Q: The target is a DUF3347 domain-containing protein from Marivirga, and the binder is a 93-residue minibinder.
Target sequence: MRIQILTVAVCLTSILFSSCNTQSSEQKSETAVDSEVSVTDDGAQNLKAGTVSKEQLEGMLSAYFNIKNALVDTHAENAKSATNELIKHISDGMHSIQEVAKKIQERETIDQIREDFEVLSQDIYKLIKENPEVEKETVYKQYCPMALDNKGAFWLSNQEEIKNPYFGNKMLKCGKVQEKL
Starting binder, the first reference: QDIKFYKDQLEEFKEDFDPEESLEFFEMFFKSFLKFVKKNGSPELRKELIRLFEKYKKKFEYYEKHPEKMKEFFEEFKREMKKFIYKLEKELQ

Backbone model:
């Protein structure tokens, strides 16, 4: 009922000043500087560790959708539990996904988890796009321009129906399908 | 971003929301929509949207103290915003 997010949403303007760590803005290639092997594709070292198998992708997507659904329900503990399940499917070379999954488990608030979930969504999306031959269920890329203090954010779903994980019931229907994977 | 998205989100304003959540959604909606109009619309429509925001923020604060009238407020707000969206659609065609 009552929402801490309300006051944070007003802070969106202050965050635009880039004086903050605007990681969500996707300098996706940025901080991976210490993996000099492939500077062209940040996180590409993680994704180039080897091809993902069908079984691995299925497990990662299943866990990812459980994280999404927990955030739709505003259940921080369930989101962390589903993140533990995701970690079981991650290869040692998937450094970006591993890093964000560990961050999620250390977060204190659901808003922080939702911020990290956007990064996780980018990583999973990239994994899918770089492995188009791996068979999987239909996945929808969905987007809400009001998510994360009006920065806009996408997520992935195995359902075409919009159930927004960044707002839960507060704006459950905020979103549109951008892409079918 | 699609004008249809904002039209659809306008329909999510519901009288059964908690007043504080309704105000947050109202402000987030206008901020997002103003960003869209600033990028895609004329300065005149941008100014009109700002005036609409200021008008309905004041009315929201009044009706927040009179929750039995919140349905009337949302109906008026949606009607007036639909008129604005129609103007925007014509300008962008």
């Amino acid at each position: 009922m009552r929402i801490q997010i309300l006051t944070v949403a007003v802070c969106l303007t202050s965050i635009l000043f880039s004086s903050c760590n605007t990681q969500s803005s996707e300098q996706k290639s940025e901080t991976a500087v210490d993996s000099e092997v492939s500077v062209t594709d940040d996180g590409a070292q993680n994704l180039k560790a080897g091809t993902v198998s069908k079984e691995q992708l299925e497990g990662m997507l299943s866990a990812y959708f459980n994280i999404k659904n927990a955030l739709v329900d505003t259940h921080a503990e369930n989101a962390k539990s589903a993140t533990n399940e995701l970690i079981k499917h991650i290869s040692d070379g998937m450094h970006s996904i591993q890093e964000v999954a560990k961050k999620i488990q250390e977060r204190e608030t659901i808003d922080q988890i939702r911020e990290d979930f956007e990064v996780l969504s980018q990583d999973i999306y990239k994994l899918i796009k770089e492995n188009p031959e791996v068979e999987k269920e239909t996945v929808y890329k969905q987007y809400c321009p009001m998510a994360l203090d009006n920065k806009g954010a996408f997520w992935l779903s195995n359902q075409e129906e919009i159930k927004n994980p960044y707002f839960g019931n507060k704006m459950l229907k905020c979103g549109k399908v951008q892409e079918k994977l | 971003q699609d004008i249809k998205f904002y039209k659809d989100q306008l329909e999510e304003f519901k009288e059964d929301f908690d007043p504080e959540e309704s105000l947050e959604f109202f402000e987030m909606f206008f901020k997002s929509f103003l960003k869209f109009v600033k990028k895609n619309g004329s300065p005149e429509l941008r100014k009109e949207l700002i005036r609409l925001f200021e008008k309905y923020k004041k009315k929201f604060e009044y009706y927040e103290k009179h929750p039995e009238k919140m349905k009337e407020f949302f109906e008026e707000f949606k009607r007036e915003m639909k008129k604005f969206i129609y103007k925007l659609e014509k300008e962008l065609q």
Everything here is computed, not measured: a model predicts each complex, and the binding changes are scored from those predicted interfaces. First design: hey, D18→P, good idea or bad idea for binding? The binder's D18 sits in the loop between helices 1 and 2 and rests against the target's M1.

A: Neither, really. Predicted binding holds steady, so the reference stays as it is. P18 has no lasting contact with the target, and the binder's E24 also loses its salt bridge with the target's K170. Presumably neither contact was contributing much to the prediction.

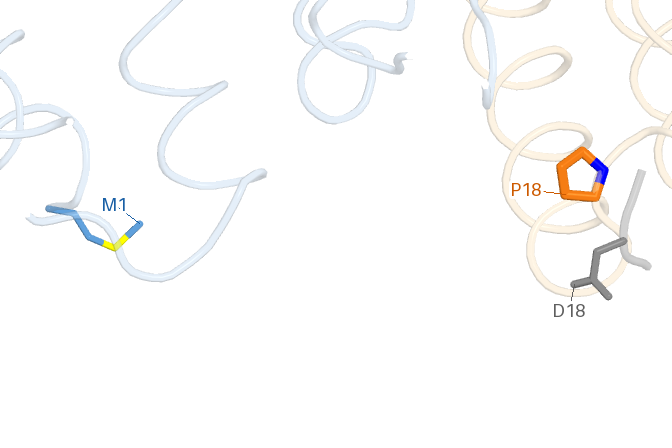
Close-up of D18→P in the binder, old side chain gray and new one orange, with the target's M1 in blue. In every panel, a dashed line is a polar contact in that particular model; a bond that most other predictions lack is treated as absent in the text.

Q: How would F5→I change the interaction with the target? F5 is on helix 1 and packs against the target's P145, M146, C174 and G175.

A: It would strengthen it, by the model's estimate, and I5 joins the reference. The pose shifts, and I5 now lies against the target's P145, G175 and K176. Nearby, the binder's Q9 gains M171 and M28 gains a backbone hydrogen bond to N150, while E24 loses its salt bridge with K170. A likely reason is that the smaller greasy side chain still suits this patch and lets the neighbors settle better.

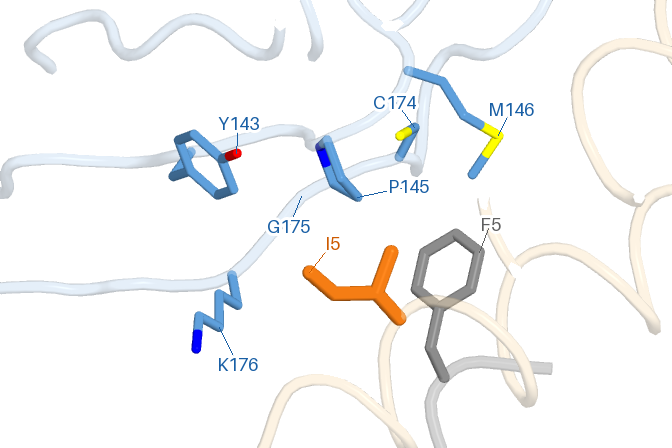
Close-up of F5→I in the binder, with target residues including P145, M146, G175 and K176.

Q: True or false: relative to the reference, E20→R, S32→I and K35→R together would favor binding to the target? All three are on helix 2. E20 touches nothing steadily, S32 packs on the target's M146, and the K35 side chain hydrogen-bonds to the backbone of N150.

A: False; the prediction is that they would disfavor binding, and by a lot. The reference is unchanged. The model can't settle on a reliable arrangement for the complex, so there are no new contacts to read. With three mutations at once, the blame can't be assigned.

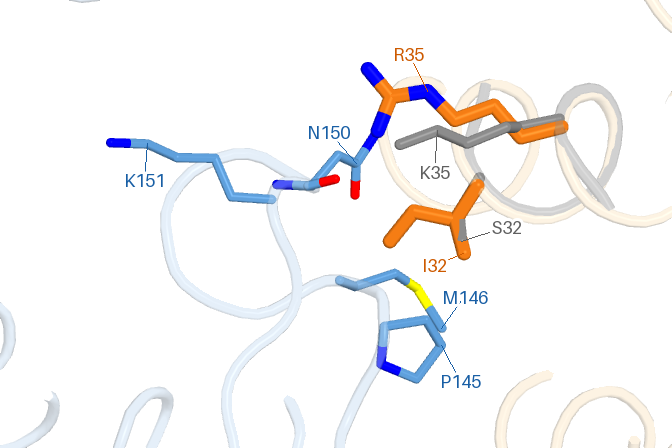
Close-up of S32→I and K35→R laid onto the earlier design's pose, near the target's P145, M146 and N150.

Q: Could K14→R, E21→L, M28→R and K31→E give the binder a tighter hold on the target? K14 is in the loop and makes no steady contact. On helix 2, E21 packs on the target's K170, M28 sits among M146, F167 and M171 with a backbone hydrogen bond to N150, and K31 only grazes N150.

A: No, the predicted hold stays similar, and the reference stands. R28 forms a salt bridge with the target's D149 and keeps the backbone bond to N150, but it leaves M171, and L21 no longer reaches K170. The gain in charge pairing may be offset by the lost contacts.

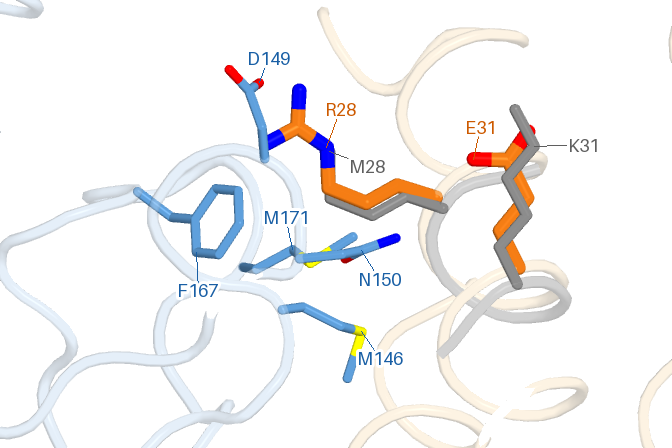
Close-up of M28→R and K31→E in the binder, with the target's M146, D149, N150, F167 and M171.

Q: If we make D2→K, D16→F and D18→W, do we lose affinity? D2, on helix 1, has a salt bridge with the target's K176. D16 and D18 are loop residues without steady contacts.

A: Yes, predicted affinity falls sharply, and the mutations are dropped. No dependable pose comes out. K2 would put a positive charge where the target already has K176, so repulsion is a plausible factor, though the two bulky loop mutations may matter as well.

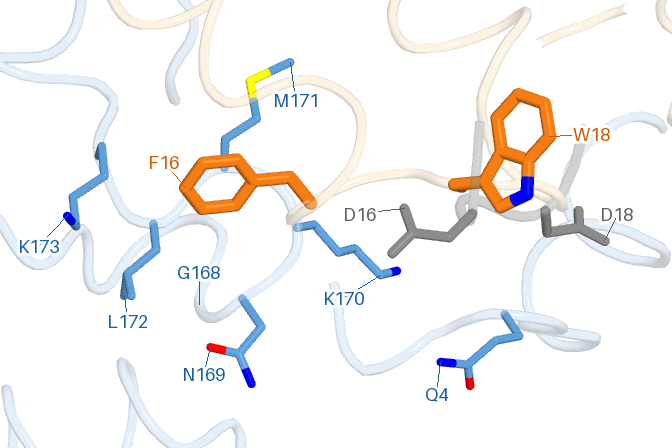
Close-up of D16→F and D18→W laid onto the earlier design's pose, near target residues including N169, K170 and K173.

Q: Would swapping the reference for the I5→G, Y6→Q, Q9→M, D16→E variant improve our hit against the target? On helix 1, I5 packs on the target's P145, G175 and K176, Y6 on M146, and Q9 on M146 and M171. D16, in the loop, is free of the target.

A: No, a large setback in the predictions, so the reference holds. The model is unsure how this variant would dock. Glycine removes the greasy side chain at 5 and glutamine removes the aromatic ring at 6, which probably weakens helix 1's grip, but the four mutations aren't separated.

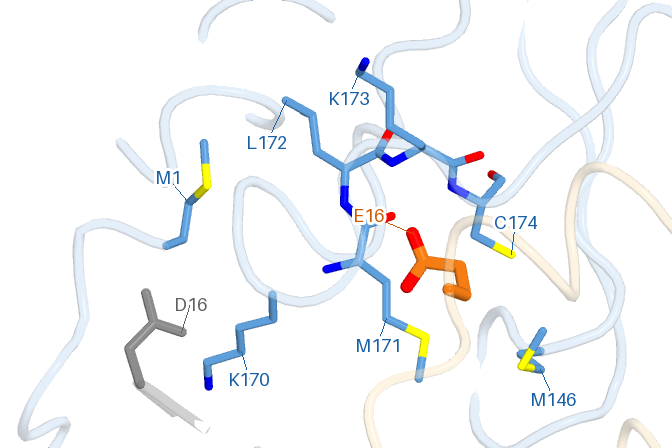
Close-up of D16→E laid onto the earlier design's pose, with target residues including M1, K170 and K173.

Q: Hey, F17→Y, E24→Q and S32→N: good idea or bad idea for binding? F17 in the loop and E24 on helix 2 have no steady contact, and S32 packs on the target's M146.

A: Neither, really. Binding is predicted to hold steady, and the reference keeps its original residues. N32 does reach further, touching the target's P145, M146 and N150, with hydrogen bonds to N150 and to the backbone of P145. The added contacts don't show up as a predicted gain, and the contacts alone don't say why.

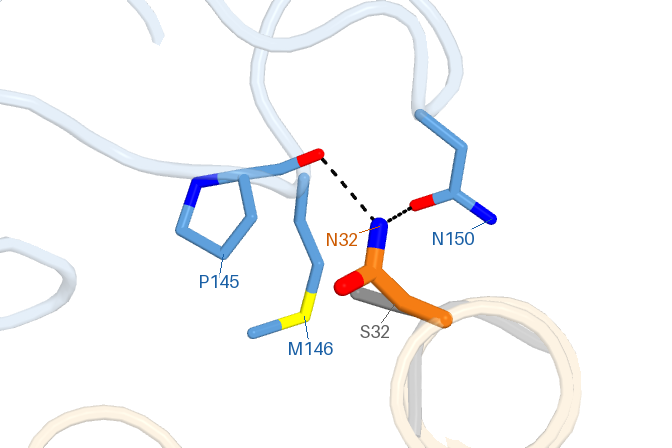
Close-up of S32→N in the binder, with the target's P145, M146 and N150.

Q: How would Q1→W, D2→E, I5→S and D16→N change the interaction with the target? Q1 just brushes the target's K176, D2 has its salt bridge with K176, I5 packs on P145, G175 and K176, and D16 touches nothing steadily.

A: It would weaken it greatly, the model says, and the reference is kept. Again there is no trustworthy pose. D2→E preserves the negative charge, so a likelier contributor is I5→S, which puts a small polar group where a greasy one had packed. That remains a guess within a group of four.

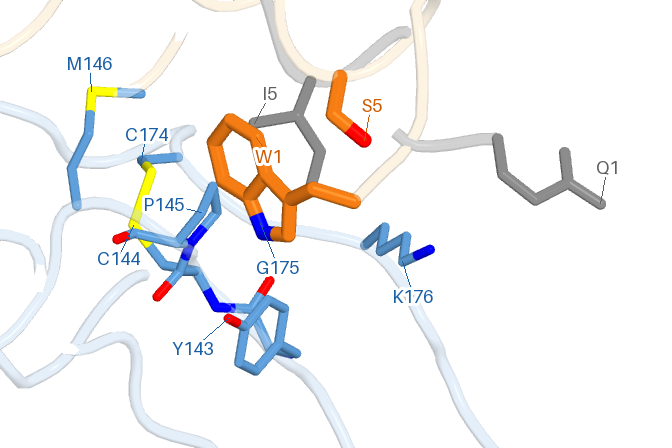
Close-up of Q1→W and I5→S laid onto the earlier design's pose, near target residues including P145, M146, G175 and K176.

Q: True or false: relative to the reference, Y6→W would favor binding to the target? Y6 is on helix 1 and packs on the target's M146.

A: False; it is predicted to disfavor binding, and the reference remains. This mutation stands alone, so the drop belongs to it. The model doesn't place W6 with confidence. Tryptophan is aromatic too, but larger, and may not fit the space beside M146.

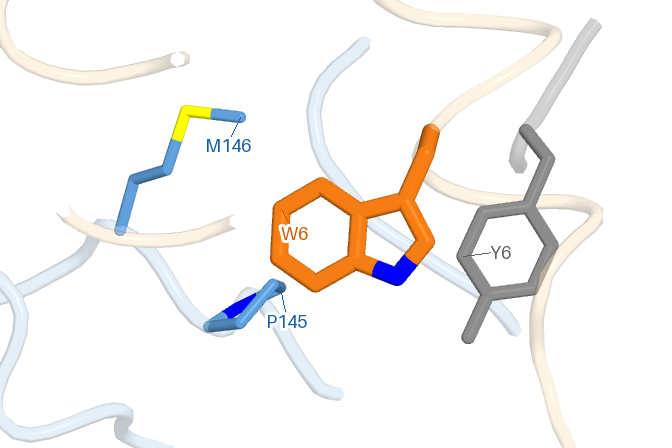
Close-up of Y6→W in the binder, with the target's P145 and M146.

Q: Could D16→F, F17→I, F29→H and K31→R give the binder a tighter hold on the target? D16 and F17, in the loop, make no steady contact. On helix 2, F29 grazes the target's M146 and K31 grazes N150.

A: No, a looser hold is predicted, and none of the four is carried forward. H29 now packs on the target's M146 and M171, but the pose shifts and the binder's Q9 and M28 both come away from M146. Contacts are traded rather than simply lost, so they don't clearly explain the drop.

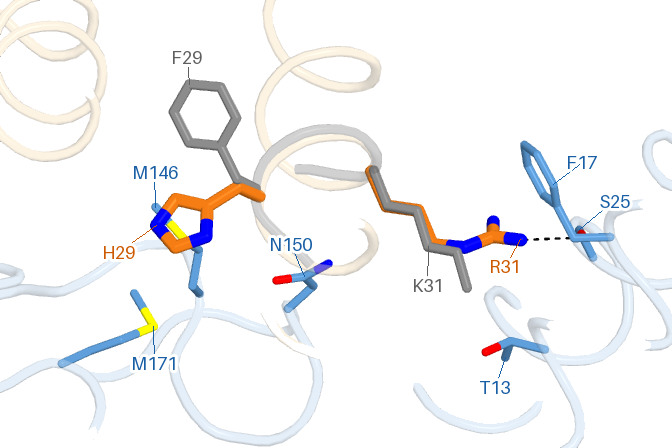
Close-up of F29→H and K31→R, with the old binder laid onto the new pose and target residues including M146, N150 and M171.

Q: If we make Y6→K, E21→A and K31→M, do we lose affinity? Y6 packs on the target's M146, E21 packs on K170, and K31 lightly touches N150.

A: Yes, predicted affinity falls steeply, and the reference is unchanged. The docking can't be resolved. Lysine swaps an aromatic ring for a charged chain beside greasy M146, which likely hurts, though E21→A also removes a charge facing K170.

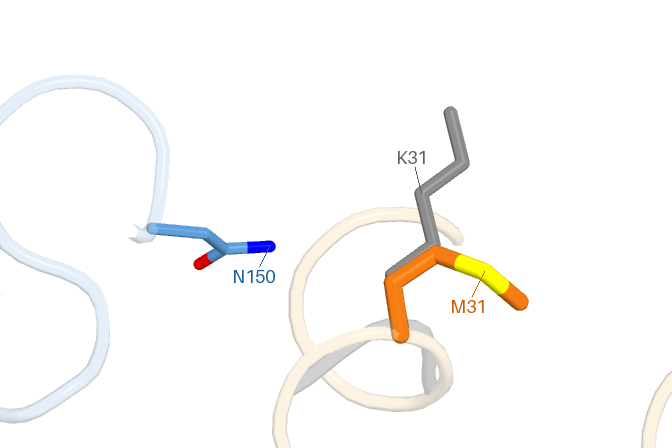
Close-up of K31→M laid onto the earlier design's pose, with the target's N150.

Q: Would swapping the reference for the Q9→R, F17→R, E24→R, K31→R variant improve our hit against the target? Q9 packs on the target's M146 and M171, K31 grazes N150, and F17 and E24 have no steady contact.

A: No, a severe setback by prediction, so the reference stays. The model finds no pose it can stand behind. The set makes the binder much more positive, and this face of the target carries K170, K173 and K176, so charge repulsion is a reasonable suspect.

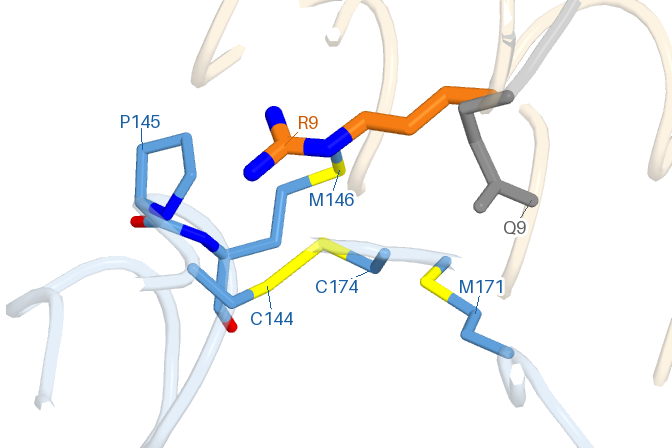
Close-up of Q9→R laid onto the earlier design's pose, with target residues including M146, M171 and C174.

Q: Hey, E21→D, E27→R, M28→L and K31→G: good idea or bad idea for binding? All are on helix 2. E21 packs on the target's K170, E27 is free, M28 packs on M146, F167 and M171 with its backbone bonded to N150, and K31 skims N150.

A: Good idea; predicted affinity rises by a large margin, and all four enter the reference. The pose shifts. R27 packs on the target's L12 and forms a salt bridge with D149, while L28 sits among M146, D149, N150 and F167 and keeps the backbone bond. The new pairing of opposite charges at R27 probably helps, but the four shares can't be separated.

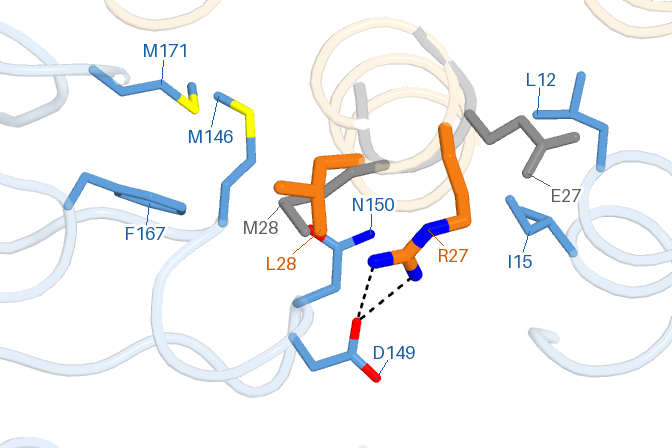
Close-up of E27→R and M28→L, with the old binder laid onto the new pose and target residues including L12, M146, D149 and N150.

Q: How would S32→Q change the interaction with the target? In the updated reference, S32 only lightly touches the target's P145, M146 and N150.

A: It would weaken it, according to the model, and S32 stays. Q32 packs on those same three residues and its side chain bonds to the backbone of P145 and N150, yet the binder's K35 loses its own bond to N150. The longer side chain may crowd this spot, so more contacts don't mean a better prediction here.

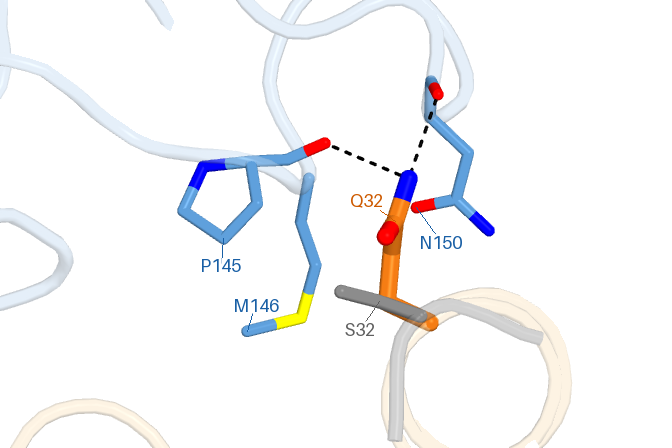
Close-up of S32→Q, with the old binder laid onto the new pose and the target's P145, M146 and N150.

Q: True or false: relative to the reference, Q9→A, K14→R and F36→Y would favor binding to the target? Q9 packs on the target's M146, M171 and C174 and bonds to the backbone of K173. K14 and F36 have no steady contact.

A: True, by prediction, and all three are carried forward. A9 keeps only M171, and R14 just grazes N169. Meanwhile the binder's E12 gains M171 and L172, including a hydrogen bond to the backbone of L172. The small alanine possibly makes room for that shift, though the mutations were not tested apart.

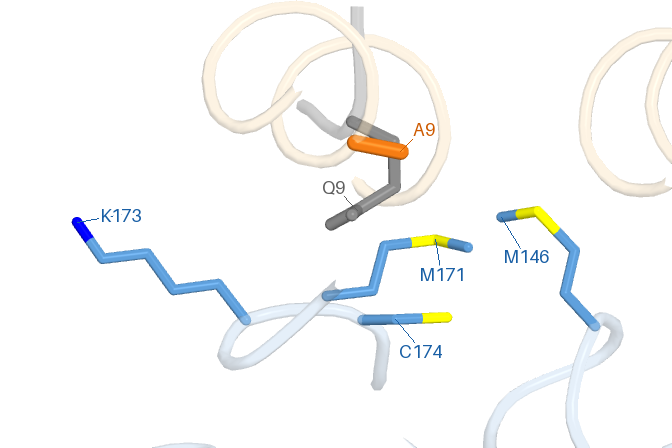
Close-up of Q9→A in the binder, with the target's M146, M171, K173 and C174.

Q: Could D8→T, S22→I and K35→R give the binder a tighter hold on the target? D8 on helix 1 skims the target's K173, K35 on helix 2 skims N150, and S22 is free.

A: No, the predicted hold stays similar, and the reference is kept. T8 packs on K173 and R35 bonds to the backbone of N150, but the binder's A9 leaves M171 and L23 leaves L12. Those gains and losses may roughly cancel.

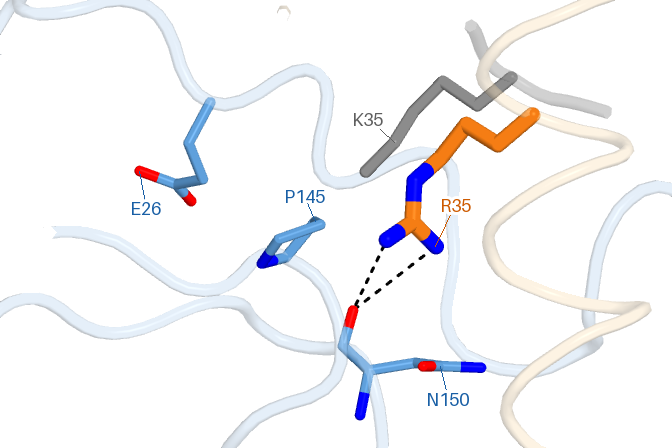
Close-up of K35→R in the binder, with target residues including P145 and N150.

Q: If we make Y6→L, do we lose affinity? Y6 still packs on the target's M146.

A: Yes, predicted affinity falls a long way, and Y6 stays. L6 barely reaches M146, the pose shifts, and the binder's A9 and L23 lose M171 and L12. Leucine is greasy but has no aromatic ring, which is probably what this position misses.

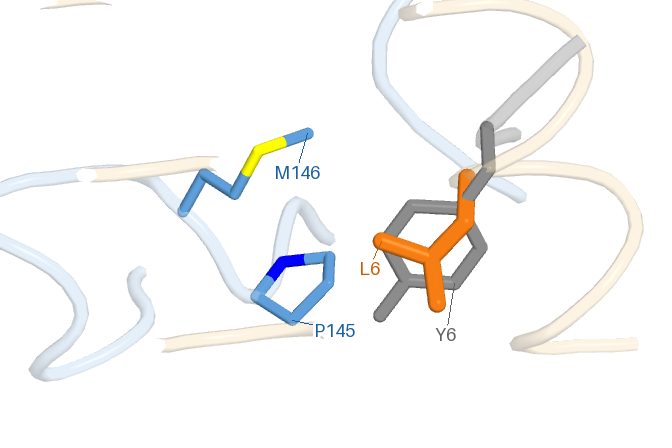
Close-up of Y6→L in the binder, with the target's P145 and M146.

Q: Which design is best overall, then?

A: The reference after Q9→A, K14→R and F36→Y, which also carries F5→I, E21→D, E27→R, M28→L and K31→G. It is predicted to bind far better than the start, with a confidently modelled interface.
Final binder: QDIKIYKDALEEFREDFDPEDSLEFFRLFFGSFLKYVKKNGSPELRKELIRLFEKYKKKFEYYEKHPEKMKEFFEEFKREMKKFIYKLEKELQ

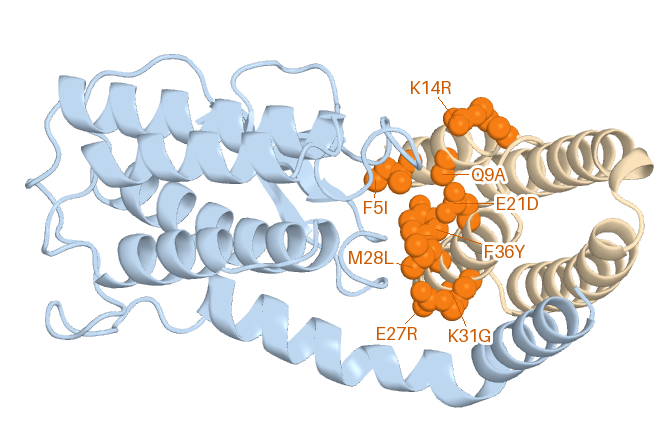
The whole final complex, target pale blue and binder pale orange, with side chains that differ from the start as orange spheres.

Q: What does this target want from a binder?

A: The predictions favor a tyrosine at 6 against the target's M146: tryptophan and leucine each lose on their own, and glutamine and lysine sit in failing groups. At 5 they favor isoleucine over phenylalanine, beside P145, G175 and K176; glycine and serine appear only in groups that fail.

Negative side chains suit the lysine-rich edge: D2 pairs with K176 and D21 with K170, while E12 bonds to the backbone of L172 and K173. Adding positive charge there looks risky, though that evidence comes from grouped mutations. On helix 2, R27 answers the target's D149, and L28 fills the space by M146 and F167; both arrived in one group, so their separate worth is unknown.

Small residues look safest at 9 and 32. Alanine at 9 came in with a predicted gain, whereas methionine and arginine came in with losses. At 32, serine is preferred to glutamine, and asparagine brought no gain. Above all, avoid judging a mutation by how many contacts it adds: several here add contacts without any predicted benefit.